# Antibody Fv design against a Legionella DUF1840 domain-containing protein

Target, the Legionella DUF1840 domain-containing protein: MLVKFVSDAYENIVMFEKVARELISMMGHSGEIPGALTEEQIPEALAMLQSALEKQRQAPSKQGFDDEEEEKPVSLSNRAFPLVNMLKSAAREKADVLWDFQ

Starting Fv, with heavy (HC) and light (LC) chains each numbered sequentially: VH: EVQLVQSGAEVKKPGSSVKVSCKASGGSFNRFAISWVRQAPGQGLEWMGAILSIFGTANYAQKFQGRVTITADESTSTAYMELSSLRSEDTAVYYCARKARGGGRLAYWGQGTLVTVSS VL: NFMLTQPHSVSESPGKTVTISCTRSSGSIGLHTLQWYQQRPGSAPTTVIYEDSKRPSGVPDRFSGSIDSSSNSASLTISGLKTEDEADYYCQSKGGEIFFLIFGGGTKLTVL

This is the structural model for those sequences.
Amino acid sequence: MLVKFVSDAYENIVMFEKVARELISMMGHSGEIPGALTEEQIPEALAMLQSALEKQRQAPSKQGFDDEEEEKPVSLSNRAFPLVNMLKSAAREKADVLWDFQ
Amino acid sequence: EVQLVQSGAEVKKPGSSVKVSCKASGGSFNRFAISWVRQAPGQGLEWMGAILSIFGTANYAQKFQGRVTITADESTSTAYMELSSLRSEDTAVYYCARKARGGGRLAYWGQGTLVTVSS
Amino acid sequence: NFMLTQPHSVSESPGKTVTISCTRSSGSIGLHTLQWYQQRPGSAPTTVIYEDSKRPSGVPDRFSGSIDSSSNSASLTISGLKTEDEADYYCQSKGGEIFFLIFGGGTKLTVL
């Protein structure tokens, strides 16, 4: 299933449910879909998301060898980039962020 | 420019329902919340509820919970407010308003719709 | 839930300064943006102050807004009063729930 993120401070974002749930959890949110961050919650959520993404980028690889048979998935940091930008814009403009299944 | 145009005045009997429309033009509709605010004659502004039409998500003031239903139609850029079990004290001008980008400011207001409840 | 309390009416002479208060009953007033609206008879409200102290284009700088965290209140100050400033004024804030807005009870400003 697809999850849509909406804020009046940014363009809409759509991502796969699995990715959305992981990012929502990294924001320190309960993980409910549908869900929301009110404007006052956004600075902390952004900081938590950025911290969690940085820790994940620094984590050692789970596998010791490269699997050349499959195209490598886009990193979670790359998939998170639009949401990070939405949260930055929402923090500046004091806007809420909401999400629900598409 | 964002404009909100509301349906015309209505005269209603106690116990009936009213449904007021609010058509938006000149800007994005579905990603901005539309609030409904009423004002009884000689009284203040009273927030009733709002909808974000992209999700169909509505929230209502406690006073109106159970009597008010706020809906939207994305295809026509129109929000609706329906108030049931009308009483004489529901006589008021009903406004729709769209918030500004960011914050909590209601930047764009409809012209208002007078609903008169009388026997 | 919370309330925003305003004086019912204020009056002052042309050229003078008036301040209209707006006190929040619970929760910090500074946590959410605070708006002020002007409403003339028969018209929809218009914004005179948003985000505590900002003026929309076209609102003269004699309108100013401020927040006092210690009294949990906001103030709208109108200096150099003009007869055209005679109107009702409402403060407005956000609640903790999504979309939730609360208006103050309104203040009738009379310019004598």
């Amino acid at each position: 299933m697809l999850v849509k993120f909406v804020s009046d401070a940014y363009e809409n974002i759509v991502m796969f449910e699995k990715v959305a749930r992981e990012l929502i959890s990294m924001m320190g949110h309960s993980g409910e879909i549908p869900g929301a961050l009110t404007e006052e919650q956004i600075p902390e959520a952004l900081a938590m998301l950025q911290s969690a993404l940085e820790k994940q980028r620094q984590a050692p690889s789970k596998q010791g060898f490269d699997d050349e048979e499959e195209e490598k998935p886009v990193s979670l940091s790359n998939r998170a980039f639009p949401l990070v930008n939405m949260l930055k814009s929402a923090a500046r403009e004091k806007a809420d962020v909401l999400w629900d299944f598409q | 420019e964002v404009q909100l145009v509301q349906s015309g005045a209505e005269v209603k009997k106690p116990g009936s329902s009213v449904k007021v429309s609010c058509k938006a033009s000149g800007g994005s509709f579905n990603r901005f919340a539309i609030s409904w605010v009423r004002q009884a004659p000689g009284q203040g502004l009273e927030w009733m509820g709002a909808i974000l039409s992209i999700f169909g998500t509505a929230n209502y003031a406690q006073k109106f919970q159970g009597r008010v239903t706020i809906t939207a139609d994305e295809s026509t850029s129109t929000a609706y407010m329906e108030l049931s079990s009308l009483r004489s004290e529901d006589t008021a001008v009903y406004y729709c308003a769209r918030k500004a980008r960011g914050g909590g400011r209601l930047a764009y207001w409809g012209q208002g719709t007078l609903v008169t409840v009388s026997s | 839930n919370f309330m925003l309390t305003q004086p019912h009416s204020v009056s002052e002479s042309p050229g003078k300064t008036v301040t209209i208060s707006c006190t929040r009953s619970s929760g910090s007033i500074g946590l959410h943006t605070l708006q002020w609206y002007q409403q003339r008879p028969g018209s929809a409200p218009t914004t005179v102050i948003y985000e505590d102290s900002k003026r929309p284009s076209g609102v003269p700088d004699r309108f100013s807004g401020s927040i006092d965290s210690s009294s949990n209140s906001a103030s709208l100050t109108i200096s150099g009063l003009k007869t055209e400033d005679e109107a009702d004024y409402y403060c407005q804030s956000k609640g903790g729930e999504i979309f939730f807005l609360i208006f103050g009870g309104g203040t009738k400003l009379t310019v004598l």

All structures and outcomes described here are computed predictions that have not been verified by measurement.

1. HC R101H has a likely negative binding outlook compared with the starting design. In CDR-H3, HC Arg101 forms a salt bridge with target Glu93, hydrogen-bonds to the backbone of target Ala9 and lies against target Asp8. Histidine trades all this for a hydrogen bond to the Asp8 backbone, probably because it is too short and too weakly charged to engage Glu93. The starting design remains the working design.

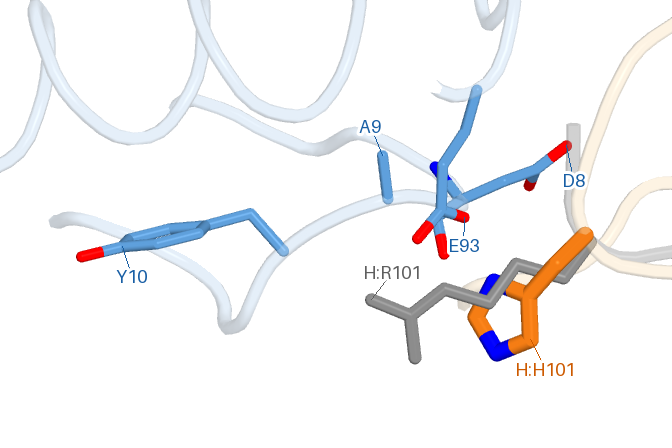
HC R101H, with the old side chain in gray, the new one in orange and target Asp8, Ala9, Tyr10 and Glu93 in blue. In every panel, a dashed line is a polar contact in that particular model; the description keeps to bonds found in a majority of the models.

2. Variant HC F55Y/LC T33I gives a large predicted affinity loss. HC Phe55 in CDR-H2 rests on a strand surface formed by target Lys4, Val6, Leu98, Trp99 and Asp100, while LC Thr33 in CDR-L1 only grazes the target. The variant cannot be placed reliably, so its contacts are unknown. Burying a tyrosine hydroxyl may be costly, but either mutation could be responsible, and neither is kept.

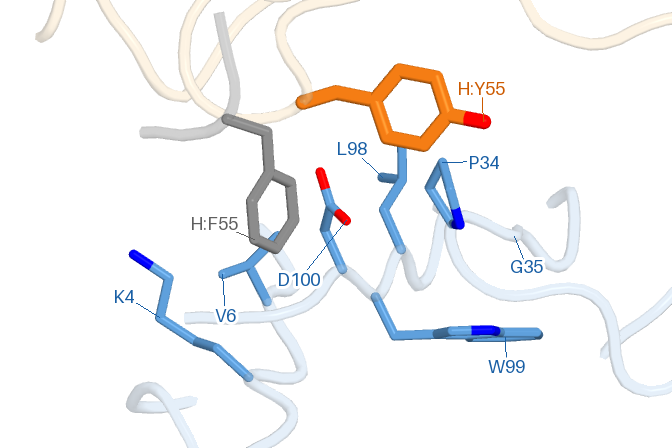
HC F55Y beside target Lys4, Val6, Leu98, Trp99 and Asp100.

3. If HC L52R/G103L were made, binding would probably be severely compromised. HC Leu52 in CDR-H2 makes a hydrophobic contact with target Leu98, and the backbone of HC Gly103 in CDR-H3 hydrogen-bonds to the backbone of target Glu93 and Lys94. No dependable complex emerges for the variant. A charge on a nonpolar patch and added bulk where backbones meet are both plausible causes. The pair is dropped.

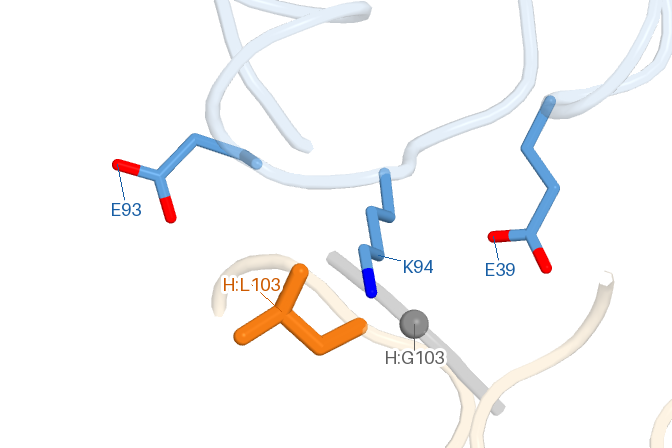
HC G103L with target Glu39, Glu93 and Lys94.

4. In silico, the affinity of LC I98L improves over the working design. LC Ile98 in CDR-L3 contacts target Ala36, Thr38 and Asp96, whereas leucine settles against target Asp96 and Leu98. Moving the branch point farther from the backbone seems to let this side chain join the hydrophobic cluster around target Leu98. The mutation is carried forward.

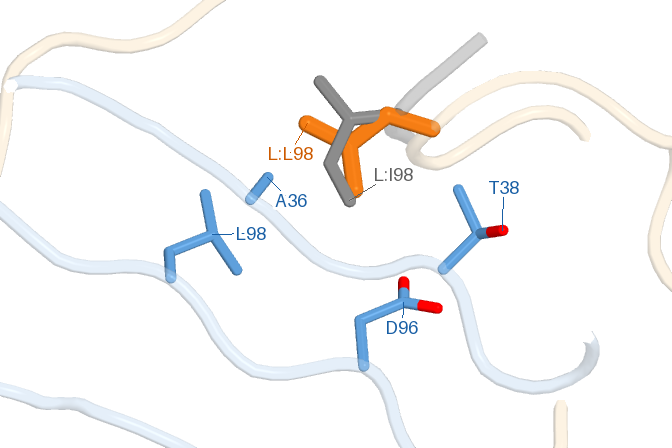
LC I98L among target Ala36, Thr38, Asp96 and Leu98.

5. The model suggests that HC R101G/LC L98F leaves affinity far lower than before. Glycine removes the HC side chain that pairs with target Glu93 and may loosen CDR-H3. Phenylalanine may be too bulky for the space LC Leu98 occupies beside target Asp96 and Leu98. The variant has no trustworthy bound structure, and the two effects cannot be separated. Both mutations are discarded.

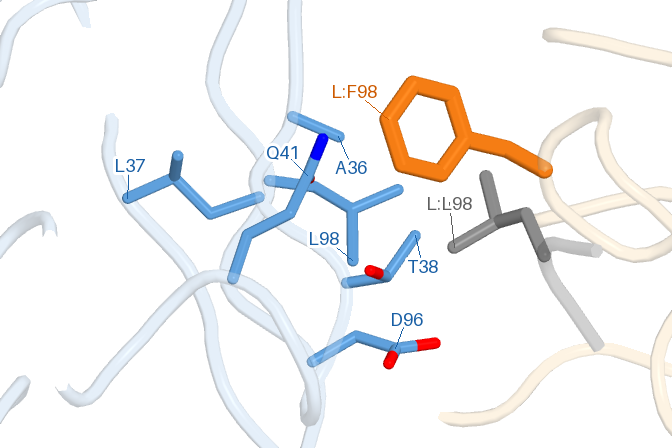
LC L98F near target Ala36, Thr38, Asp96 and Leu98.

6. For LC H32Y/G96K, the binding outlook is likely negative. LC His32 in CDR-L1 leans on target Glu39 and hydrogen-bonds to it, and the longer tyrosine moves both interactions to target Glu40. LC Lys96 in CDR-L3 merely brushes target Thr38 and finds no salt bridge despite the nearby glutamates. Either leaving Glu39 or losing a flexible glycine could explain the decline. The working design is unchanged.

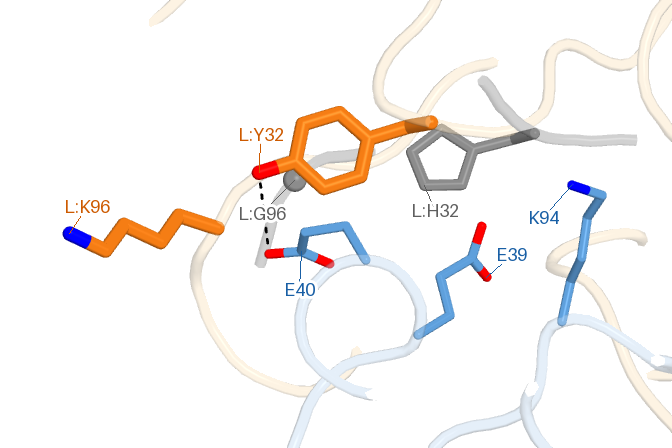
LC H32Y/G96K with target Glu39, Glu40 and Lys94.

7. Variant HC G102R brings a large predicted loss of affinity. HC Gly102 hydrogen-bonds through its backbone to target Asp8, and with arginine there, the model finds no convincing binding arrangement. Although a positive charge might seem suited to Asp8, this part of CDR-H3 probably depends on glycine's small size or backbone freedom. Glycine stays.

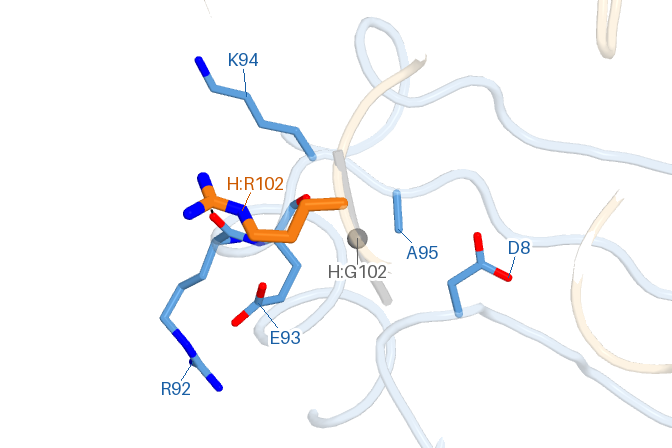
HC G102R beside target Asp8, Arg92, Glu93, Lys94 and Ala95.

8. If LC L31T were made, binding would probably be about unchanged. LC Leu31 in CDR-L1 sits at the rim, skimming target Glu39, Glu40 and Lys94. Threonine retains only a faint contact with Glu39, while nearby LC Thr33 comes to rest on target Lys94. So peripheral a position appears to accept either side chain, and the variant is not adopted.

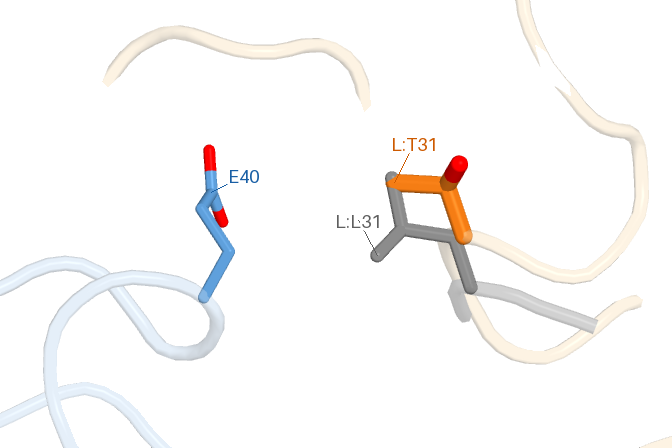
LC L31T near target Glu40.

9. The computed affinity of HC T57F is on par with the working design. HC Thr57 in CDR-H2 hardly reaches target Leu98, whereas phenylalanine lies against it. That leucine already has hydrophobic partners on both chains, so another may add little. Threonine is retained.

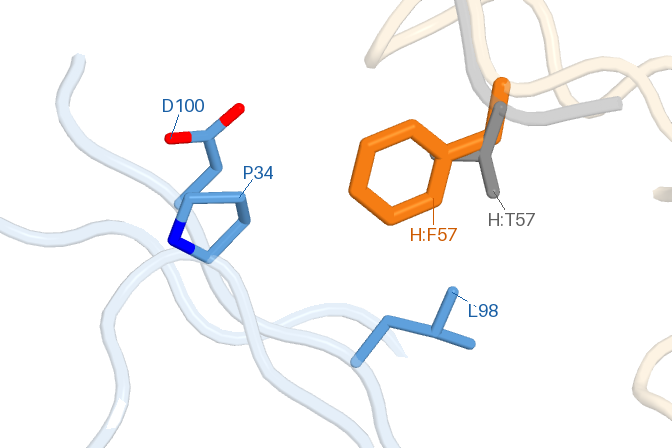
HC T57F with target Pro34, Leu98 and Asp100.

10. The model suggests that HC R101K/LC K94E leaves affinity much lower. LC Lys94 in CDR-L3 forms salt bridges with target Glu39 and Asp96, which a glutamate would be expected to repel. At HC 101, lysine preserves the charge facing target Glu93 but lacks arginine's broad hydrogen-bonding group. Charge reversal is a plausible cause, but it is not tested alone and the variant's placement is uncertain. Neither mutation is kept.

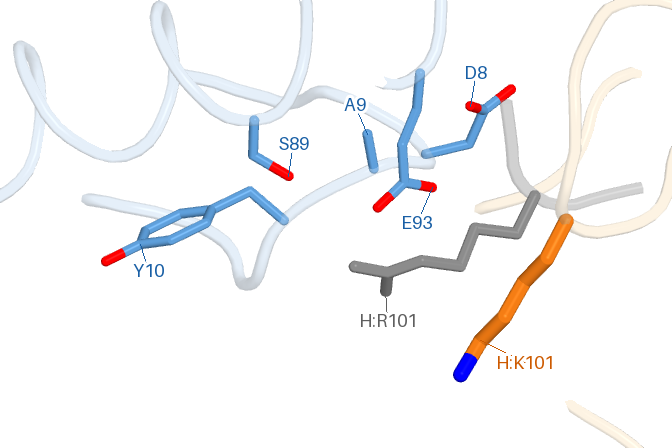
HC R101K laid onto the earlier design's pose, with target Asp8, Ala9, Tyr10, Ser89 and Glu93.

11. HC R31K/LC L31T has a likely neutral binding outlook. In CDR-H1, HC Lys31 preserves arginine's hydrogen bonds to the backbone of target Ser7 and Tyr10, adds one to target Asn12 and gives up contact with target Asp8. LC Thr31 stays peripheral. Elsewhere, LC His32 gains a hydrogen bond to target Glu40, and HC Ile54 loses contact with target Lys4. These exchanges seem to cancel, and the working design stands.

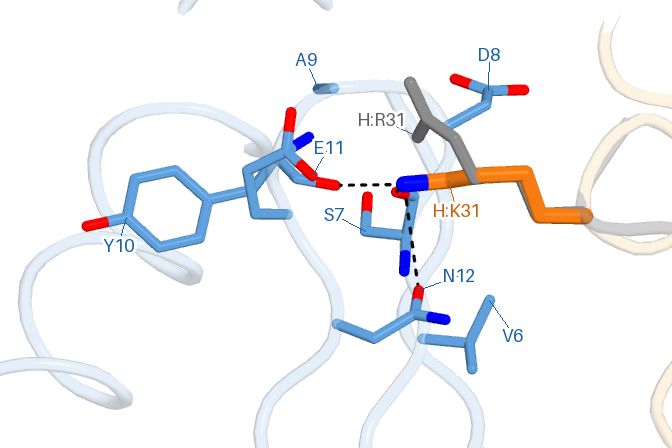
HC R31K alongside target Val6 through Asn12.

12. Variant HC R31K/S53A yields a predicted affinity gain. HC Lys31 again holds the backbone of target Ser7 and Tyr10 while releasing Asp8, and HC Ile54 again leaves target Lys4. Neither serine nor alanine at HC 53 in CDR-H2 makes a lasting target contact, so the contacts do not explain the gain. Variant 11 hints that S53A matters, perhaps through loop shape, but it is not tested alone. Both mutations enter the working design.

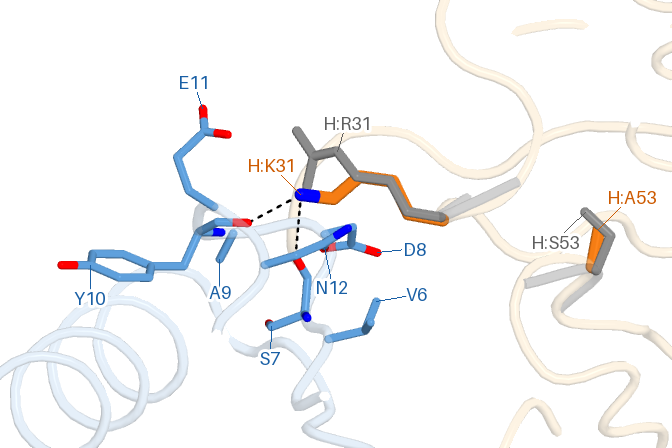
HC R31K/S53A with the target segment from Val6 to Asn12.

13. If HC I54F were made, binding would probably be greatly weakened. HC Ile54 in CDR-H2 contacts target Val6. Phenylalanine also reaches target Leu98, Trp99 and Asp100, the surface used by HC Phe55, and the Fv shifts. HC Phe55 trades target Lys4 and Val6 for Pro34, and HC Lys31 loses its bond to the target Tyr10 backbone. The extra ring appears to displace its neighbour, at a cost that a new salt bridge from HC Lys99 to target Asp96 does not repay. Isoleucine stays.

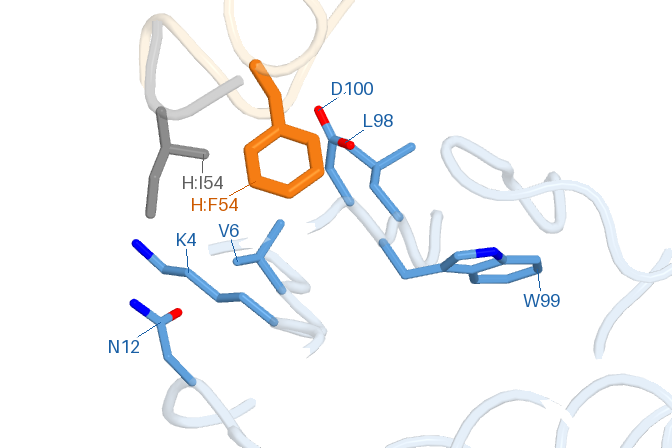
HC I54F among target Lys4, Val6, Asn12, Leu98, Trp99 and Asp100.

14. In silico, the affinity of HC L52S/LC L98I declines sharply relative to the working design. Both binder leucines contact target Leu98, and the LC one also meets target Ala36 and Asp96. A small polar serine, combined with reversal of variant 4, probably strips hydrophobic cover from this patch. The modelled complex is too uncertain to confirm that, and both leucines are retained.

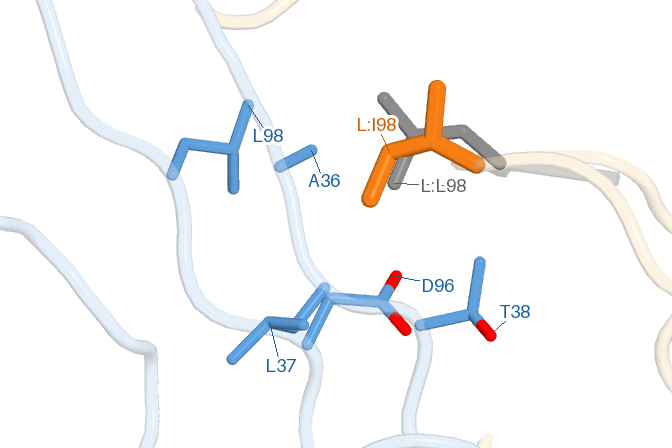
LC L98I beside target Ala36, Leu37, Thr38, Asp96 and Leu98.

15. The model suggests that HC A58T/LC L31T leaves affinity higher than before. HC 58 in CDR-H2 has no persistent target contact as either residue. LC Thr31 lightly meets target Lys94 as well as Glu39, and LC His32 gains a hydrogen bond to target Glu40. That bond may help, but it also appears in the neutral variant 11, and L31T alone is neutral on an earlier background. The source of the gain is unresolved, and both mutations are kept.

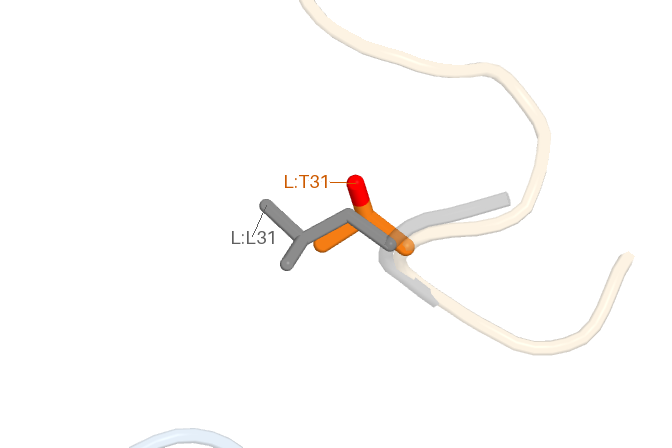
LC L31T, with no target residue close enough to be drawn.

The best design carries HC R31K/S53A/A58T and LC L31T/I98L. It is predicted to bind far better than the starting design, and its interface is modelled with confidence.

Final Fv: VH: EVQLVQSGAEVKKPGSSVKVSCKASGGSFNKFAISWVRQAPGQGLEWMGAILAIFGTTNYAQKFQGRVTITADESTSTAYMELSSLRSEDTAVYYCARKARGGGRLAYWGQGTLVTVSS VL: NFMLTQPHSVSESPGKTVTISCTRSSGSIGTHTLQWYQQRPGSAPTTVIYEDSKRPSGVPDRFSGSIDSSSNSASLTISGLKTEDEADYYCQSKGGELFFLIFGGGTKLTVL

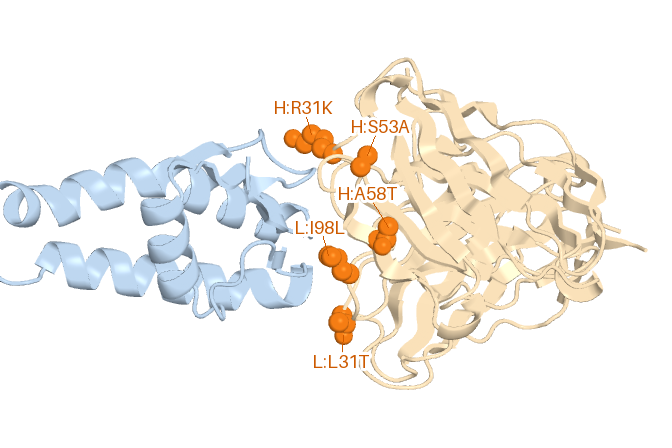
The final complex, with the target in pale blue, the Fv in pale orange and side chains that differ from the start as orange spheres.

The predictions favor a closely fitted hydrophobic surface over target Val6 and Leu98, supplied by aliphatic HC Leu52, HC Ile54 and LC Leu98 and the ring of HC Phe55. They favor positive partners for the target's acidic residues: HC Lys99 for Asp8, HC Arg101 for Glu93, and LC Lys94 for Glu39 and Asp96. Lysine or arginine at HC 31 serves the target backbone at Ser7 and Tyr10, and LC His32 engages target Glu39 and Glu40. Glycines at HC 102 and 103 appear to let CDR-H3 bond through its own backbone.

The same predictions argue against histidine at HC 101, bulk at HC 102 and an extra ring at HC 54. Paired mutations also cast doubt on polar residues at HC 52, tyrosine at HC 55, bulk at HC 103 or LC 98, and an acid at LC 94. What they favor is modest change that preserves the central contacts, such as a reshaped aliphatic side chain or conservative substitutions beside the binding residues.